# Substitutions in a minibinder against a metallo-beta-lactamase domain-containing protein

The target is a metallo-beta-lactamase domain-containing protein from Pseudomonadota.

Target sequence: MDTVLCTHLHVDHVGWNTRWQEGRWVPTFTNARYLFARTEWNHWSALAEARRAAQPDAGPMDDVLGDSVQPIVDAGLADLVDMDHRLPPEVWLEPTPGHTPGHVSVRIQSGGQQAVITGDLMHHPIQCSEPDRIVKFDSDGEQARLTRRNFLACCAGDRRLVLGTHFAHPTAGHVVPAGEVWRFEVL

Starting binder: QSPYRILVPGNSDDDYDDNGNQVTYSTKTGIDLKRDVILIRVMRKNVETQEEEELESYEIPLVR

Computed backbone of the complex, before any changes:
């Protein structure tokens, strides 16, 4: 494994970055670079700092950053990148904020195929047909809504393969027009 | 030097297996640029033992 790309820093998307060993969290892949969007890291770091300042007598906080991200940074394996970072040439990040401020999707162009990994800009294929539905777990619901509409329009326009991170198997398909909205057409 | 094996971690969910053990189910999406495939793996990890089992995997070719 050469590289780990995180779409955002929620617990269910970073927990596999580390494992418990001998009383501490350590990196799962010691020969990889872990890429985190700088905007996402700054957001969560600022929240952790504010929480600590508000509770200065509390012990170390058990949180996603402390268990699943900070050990990667401490091991010197983390790269903080722009939300449009590209490396290798076939793989790049695209800003898709709203679910979290620094949320990115992962674009792939190789072998004549275009694909995208959604992260949590969309959680279920029904959101292709209901793109304006507010989801309570979004940091900014209006931004997430606009991001999702733009994402769906682009996917329908160029017919890229879409991999829905939270979708039940099969996770892959295409966004197709369906009247004034879209639908998800599984492979 | 250019990366060619890339992991994008997916979601994970905690549950119990048929024997009552605590397990974590996860989906891992891999990109292998030398093979030109996307590899999707569904994993189950026993929380107590940390043993991990691949339940399912499939490949989506990038060559069309």
């Amino acid at each position: 494994m050469d590289t780990v790309l995180c779409t955002h820093l929620h617990v269910d998307h970073v927990g596999w970055n580390t494992r418990w060993q001998e009383g501490r969290w350590v990196p799962t892949f010691t020969n990889a670079r872990y890429l985190f969007a700088r905007t996402e890291w700054n957001h969560w770091s600022a929240l952790a700092e504010a929480r600590r300042a508000a509770q200065p007598d509390a012990g170390p906080m058990d949180d996603v950053l402390g268990d699943s991200v900070q050990p990667i940074v401490d091991a010197g394996l983390a790269d903080l990148v722009d939300m449009d970072h590209r490396l290798p040439p076939e793989v790049w990040l695209e800003p898709t904020p709203g679910h979290t401020p620094g949320h990115v999707s992962v674009r792939i162009q190789s072998g004549g195929q275009q694909a995208v990994i959604t992260g949590d800009l969309m959680h279920h294929p029904i959101q292709c047909s209901e793109p304006d539905r507010i989801v309570k777990f979004d940091s900014d619901g209006e931004q997430a809504r606009l991001t999702r509409r733009n994402f769906l329009a682009c996917c329908a326009g160029d017919r890229r393969l879409v991999l829905g991170t939270h979708f039940a198997h099969p996770t892959a398909g295409h966004v197709v027009p369906a009247g004034e909205v879209w639908r998800f057409e599984v492979l | 030097q250019s990366p060619y094996r890339i992991l994008v971690p997916g979601n994970s969910d905690d549950d119990y297996d048929d024997n009552g053990n605590q397990v974590t189910y996860s989906t891992k999406t891999g990109i292998d640029l030398k093979r030109d495939v996307i590899l999707i793996r569904v994993m189950r990890k026993n929380v107590e033992t940390q043993e991990e089992e691949e339940l399912e995997s499939y490949e989506i070719p990038l060559v069309r």

All structures and effects described here come from computation rather than experiment.

## 1. P3G, I40Q and E52N

For this variant, predicted affinity falls relative to the reference (the best design so far, initially the starting binder). Loop residue Pro3 lies against target Leu87 and Pro88, contacts that glycine loses. In the binder's third strand, Gln40 trades isoleucine's contact with target Leu163 for a hydrogen bond to Thr171. In the fourth, Asn52 only grazes target Trp16, which Glu52 rests against. Reduced nonpolar contact may be responsible, but no substitution can be singled out.

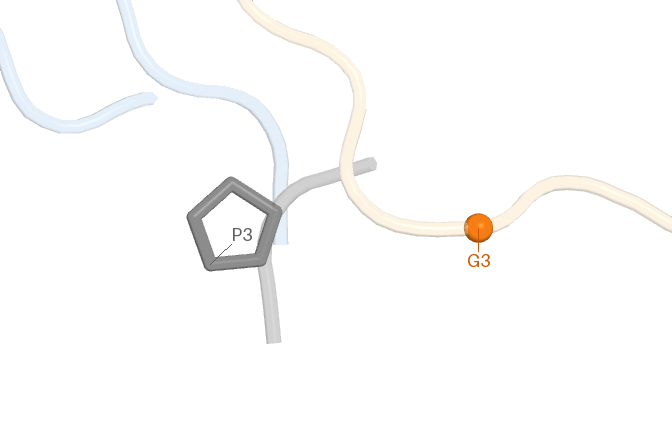
P3G, with the old binder laid onto the new pose and no target residue near enough to draw; close-ups show old side chains in gray, new ones in orange and target residues in blue. Here and below, any dashes link polar atoms that lie close in one sampled model; only those that persist from model to model count as bonds in the text.

## 2. P3L, S12Y and D36N

Modelled recognition of the target is poorer than in the reference. Leu3 also abandons target Leu87 and Pro88. In another binder loop, Tyr12 leans on target Val11 and Asp12 but loses serine's backbone pairing with Asp12. Third-strand Asn36 keeps aspartate's hydrogen bond to target Ser110. The individual effects cannot be separated.

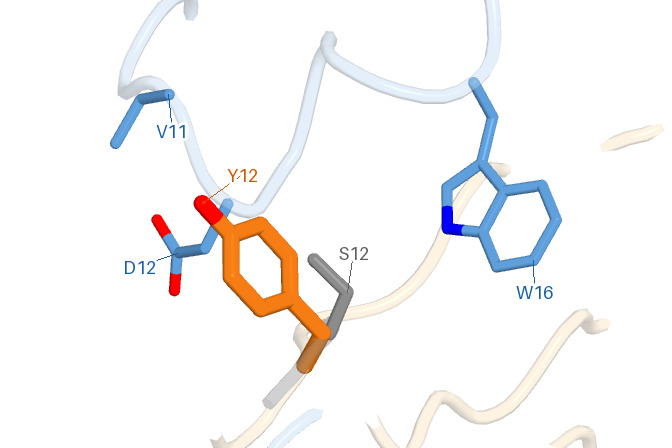
S12Y beside target Val11, Asp12 and Trp16.

## 3. I6A and S26Y

Predicted recognition is better, and this variant becomes the reference. In the first strand, Ile6 touches target Thr3, Leu5, Pro88 and Val91, whereas alanine reaches only Leu5. Second-strand Tyr26 loses serine's contact with target Trp16. The binder shifts, bringing its Val8, Thr27 and Thr29 against target Leu5, Ile117 and Ile108, respectively. This new hydrophobic seating may outweigh the losses, although neither substitution alone can be credited.

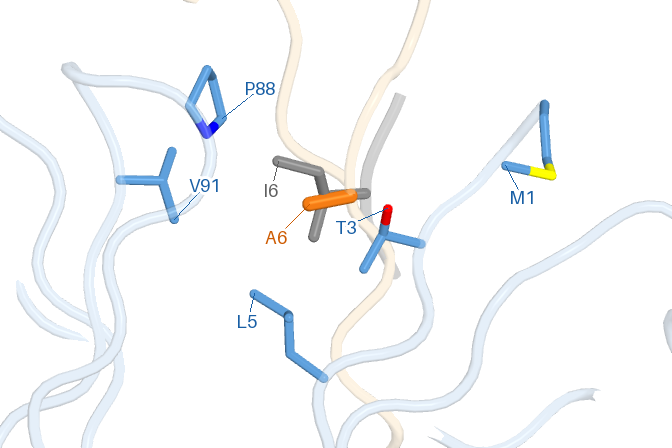
I6A with target Met1, Thr3, Leu5, Pro88 and Val91.

## 4. L33I

Predicted affinity stays about level, and the reference is retained. Neither leucine nor isoleucine at this loop position touches the target consistently, which probably explains why the change in branching matters little.

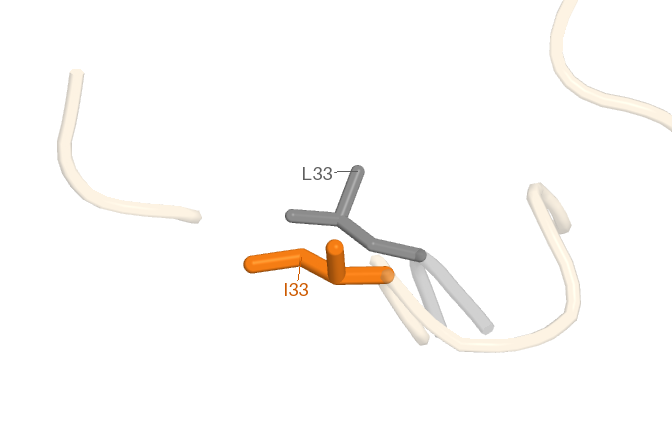
L33I, with no target residue close enough to be drawn.

## 5. L7M

Modelled recognition improves over the reference, and Met7 is carried forward. This first-strand residue keeps leucine's backbone hydrogen bonds to target Thr3 and Leu5 while adding contacts with Val4 and Phe29. Its flexible, unbranched side chain plausibly fits this nonpolar patch more readily. Elsewhere, binder Ile31 meets target Pro88, and binder Arg64 forms a salt bridge with target Glu90.

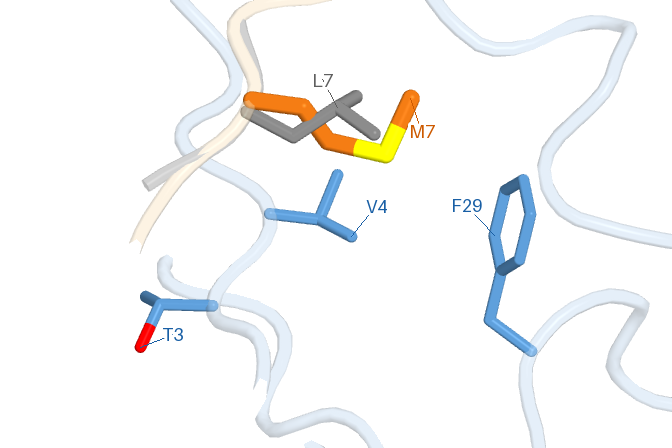
L7M with target Thr3, Val4 and Phe29.

## 6. Y4Q

Predicted recognition is much poorer. Tyrosine and glutamine at this loop position both merely brush target Asp2, so local contacts do not explain the drop. Farther away, binder Asp13, Thr24 and Ile31 lose their respective contacts with target Asp12, Trp16 and Pro88.

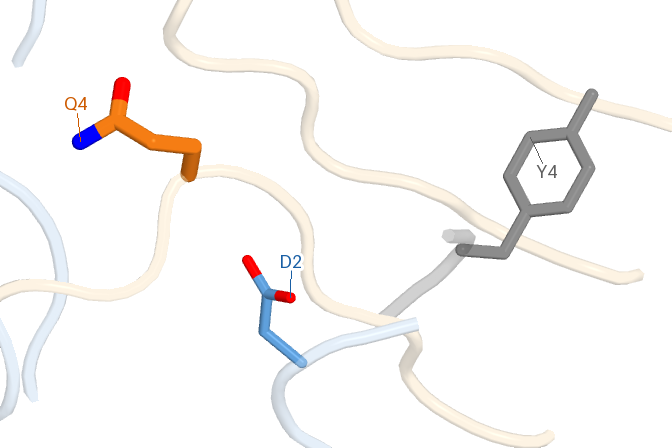
Y4Q near target Asp2, with the old binder laid onto the new pose.

## 7. A6I

For the A6I variant, predicted affinity falls. Restoring isoleucine trades alanine's contact with target Thr3 for Pro88 and Val91, while keeping Leu5. The pose shifts, however, separating binder Val8 from target Leu5 and breaking the hydrogen bond from binder Thr24 to target Trp16. In this background, the larger side chain appears to fit at its neighbours' expense, so Ala6 stays.

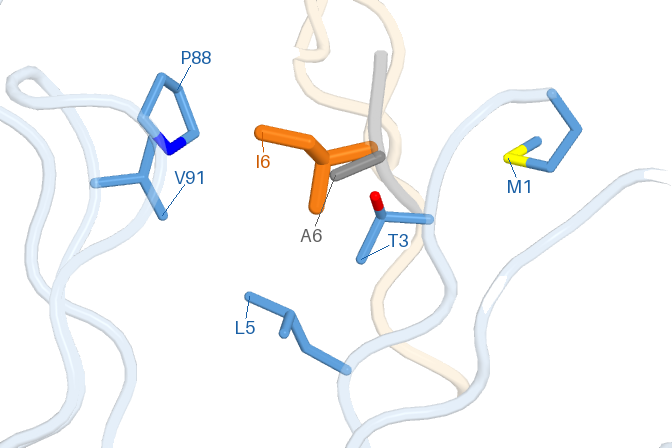
A6I with target Met1, Thr3, Leu5, Pro88 and Val91.

## 8. P61Y

Modelled recognition is far poorer than in the reference. Fourth-strand Pro61 rests against target Gln113 and accepts a backbone hydrogen bond from Ser110. With tyrosine, the binder cannot be placed reliably. Proline's compact ring and restricted backbone may be needed here, though that inference has no dependable structure behind it.

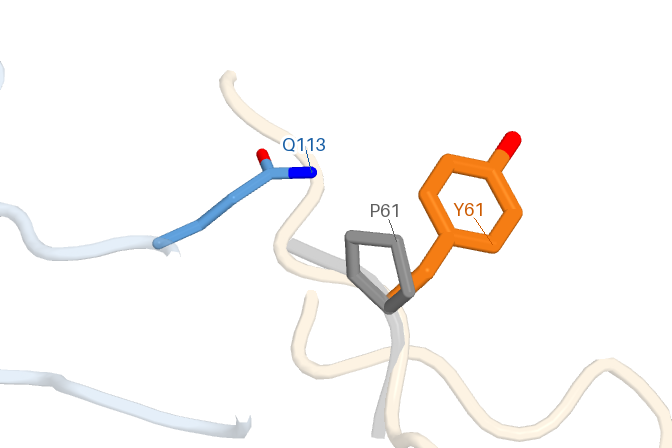
P61Y near target Gln113, with the variant laid onto the earlier design's pose.

## 9. V8S

Predicted recognition is again much poorer. First-strand Val8 sits against the hydrophobic side chains of target Leu5, Val106 and Ile117, whereas the serine variant yields no trustworthy pose. A small, polar side chain would probably leave this site underfilled and its hydroxyl without a partner.

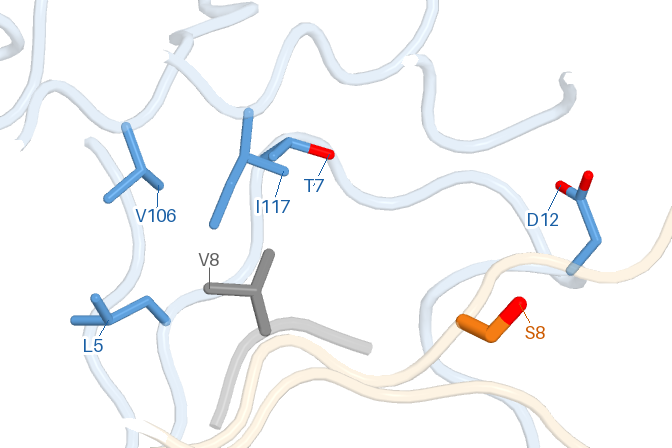
V8S laid onto the earlier design's pose, with target Leu5, Thr7, Asp12, Val106 and Ile117.

## 10. R5Q, V8A and P9Q

Predicted affinity falls with these first-strand substitutions. Gln5 preserves arginine's backbone pairing with target Thr3, but Ala8 scarcely reaches valine's hydrophobic partners. Gln9 exchanges proline's contact with target Val4 for hydrogen bonds to His13, Trp16 and Asn17. An underfilled site at binder position 8 would agree with V8S, although this variant does not isolate it.

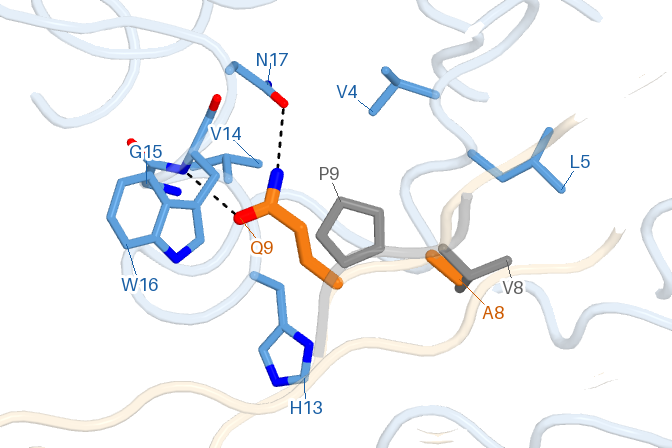
P9Q and V8A with target Val4, Leu5 and His13 through Asn17.

## 11. A6I, N11P and Y25R

Modelled recognition improves, and all three substitutions enter the reference. Ile6 touches target Leu5 and Val91, in place of alanine's Thr3 and Leu5. First-strand Pro11 keeps asparagine's contact with target His166 and adds Thr165. Second-strand Arg25 gives up tyrosine's contact with target His169 and hydrogen-bonds to the backbone of Thr165 and Phe167, a good use of a long side chain rich in donors. Since A6I alone is unfavorable, the gain probably comes from the other substitutions or from the combination.

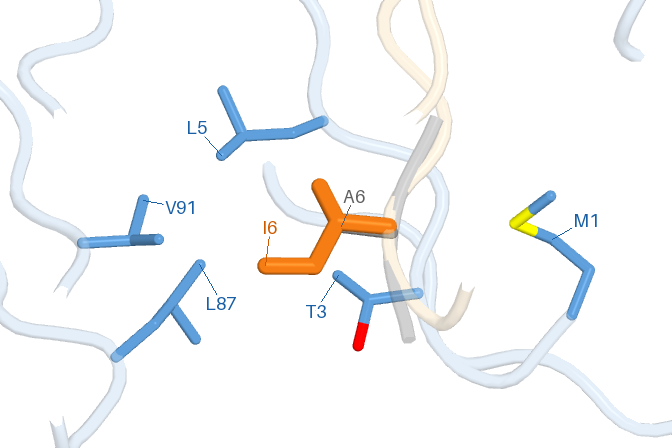
A6I with target Met1, Thr3, Leu5, Leu87 and Val91.

## 12. D13N

Predicted recognition is much poorer. Binder Asp13, in a loop, touches target Asp12, while asparagine makes no lasting contact. The pose shifts, and binder Pro9 and Arg25 lose their hydrogen bonds to target His13 and to Thr165 and Phe167, respectively. Removing a negative charge beside an aspartate would not obviously be harmful, so the effect may be indirect, through loop conformation.

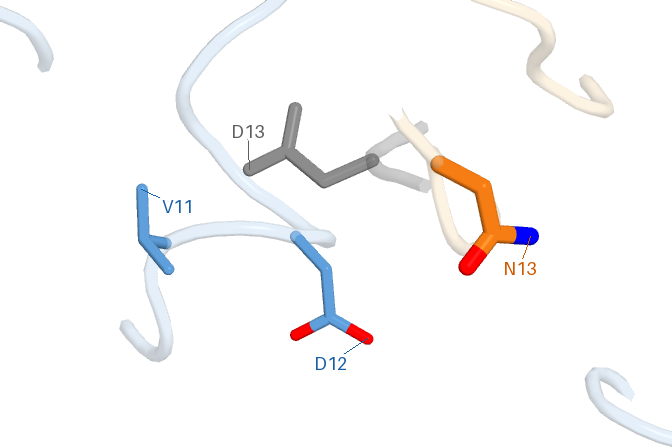
D13N beside target Val11 and Asp12.

## 13. Y4Q, R5E and S12T

Predicted affinity stays about level, leaving the reference unchanged. Gln4 hydrogen-bonds to target Thr3, where tyrosine has no stable contact. Glu5 loses arginine's salt bridge to target Asp2 but keeps the backbone pairing. Thr12 preserves serine's hydrogen bonds to target Asp12 and also touches Trp16. The earlier penalty of Y4Q evidently depends on the surrounding sequence.

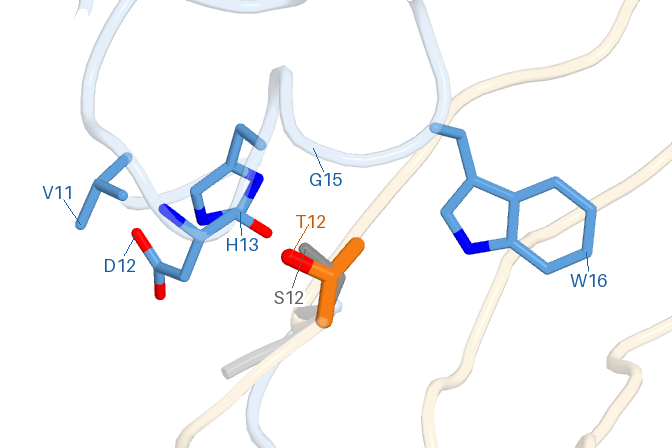
S12T with target Val11, Asp12, His13, Gly15 and Trp16.

## 14. R5E

Modelled recognition roughly equals that of the reference, which keeps Arg5. Glutamate loses both the salt bridge and the backbone pairing with target Asp2, retaining the pairing with Thr3. Tolerance of this charge reversal suggests that the salt bridge contributes little.

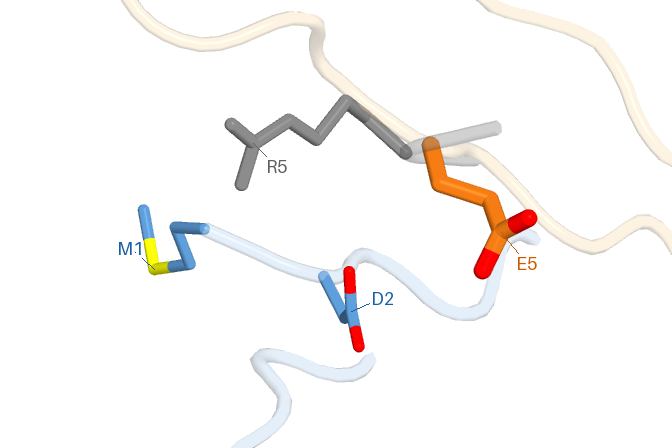
R5E beside target Met1 and Asp2.

## 15. P3Y

Predicted recognition is essentially intact, and the substitution is not adopted. Neither proline nor tyrosine engages the target steadily from this loop. Neighbouring binder Tyr4 gains contacts with target Asp2 and Thr3, perhaps offsetting those lost at target Asp12 and His13.

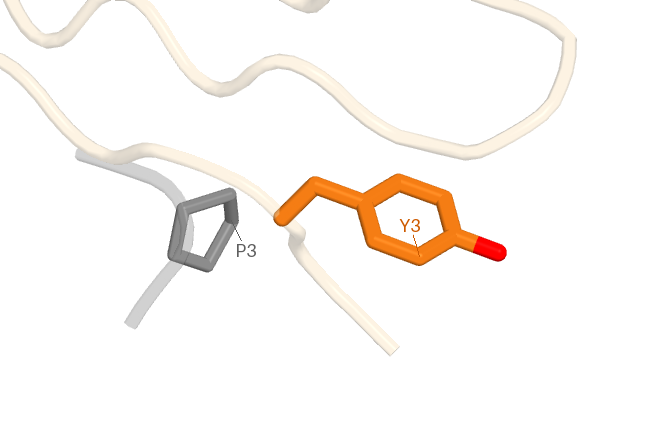
P3Y, with the old binder laid onto the new pose and no target residue near enough to draw.

## 16. Y4Q, R5E and K28A

Predicted affinity stays roughly level, and the reference stands. Gln4 gains a backbone hydrogen bond to target Asp2, while Glu5 loses the salt bridge but remains paired with Asp2 and Thr3. Second-strand Ala28 touches target Trp16 instead of lysine's partner, Met1. Binder Arg25 loses its bond to target Thr165, so the gains and losses may balance.

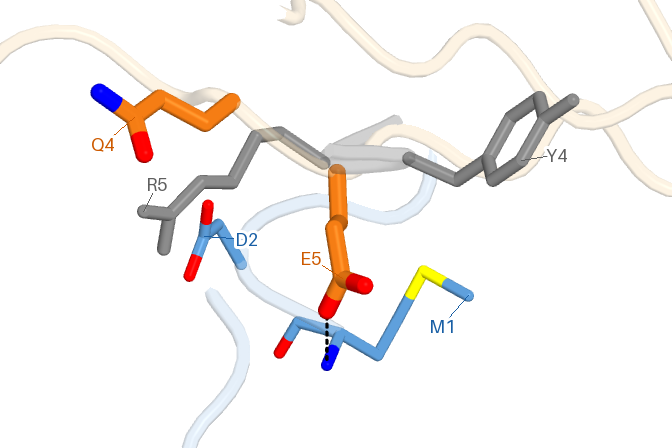
R5E and Y4Q beside target Met1 and Asp2.

## 17. S12Y

Modelled recognition is about equal to that of the reference, which keeps Ser12. Tyrosine replaces serine's hydrogen bonds to target Asp12 with simple contact. Those bonds thus seem dispensable here, and the decline in variant 2 may owe more to its other substitutions or its background.

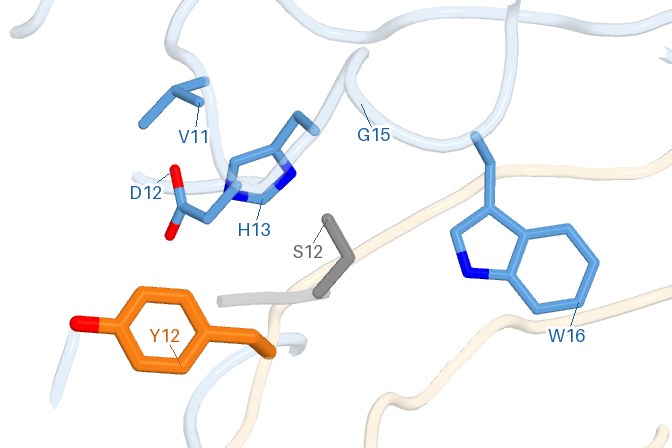
S12Y with target Val11, Asp12, His13, Gly15 and Trp16.

## The final design and the target's preferences

The best design overall is variant 11, which carries L7M, N11P, Y25R and S26Y. It has a confidently modelled interface and is predicted to bind far better than the starting binder.

Final binder: QSPYRIMVPGPSDDDYDDNGNQVTRYTKTGIDLKRDVILIRVMRKNVETQEEEELESYEIPLVR

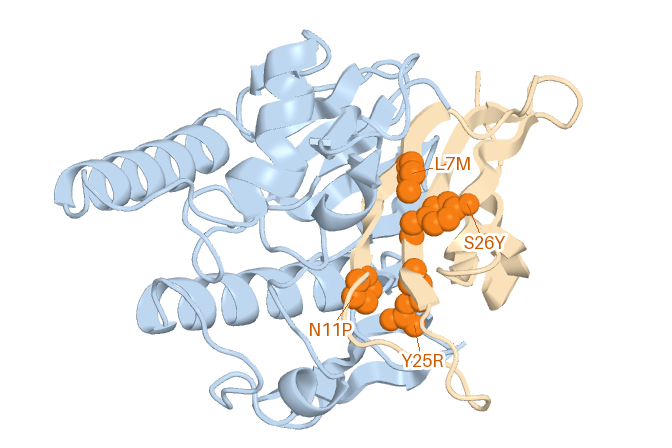
The final complex, with the target in pale blue, the binder in pale orange and side chains that differ from the start as orange spheres.

The predictions favor a first binder strand that pairs with the target backbone at Thr3 and Leu5 and presents nonpolar side chains. These are methionine at position 7, near target Phe29, and valine at position 8, against target Val106 and Ile117. Whether alanine or isoleucine suits position 6 appears to depend on the other residues. Binder Pro11 and Arg25, favored only as part of a combination, engage target Thr165 through Phe167. Binder Ile38, Ile40 and Tyr58 cover further hydrophobic surface around target Ile108 and Leu163, although none is varied alone.

The predictions argue against a small or polar residue at binder position 8, tyrosine in place of Pro61, and asparagine in place of Asp13. Glutamine at position 4 is risky, being tolerated only in a later background alongside other substitutions. Binder positions 3, 5, 12 and 33 accept the single substitutions tried, without predicted benefit.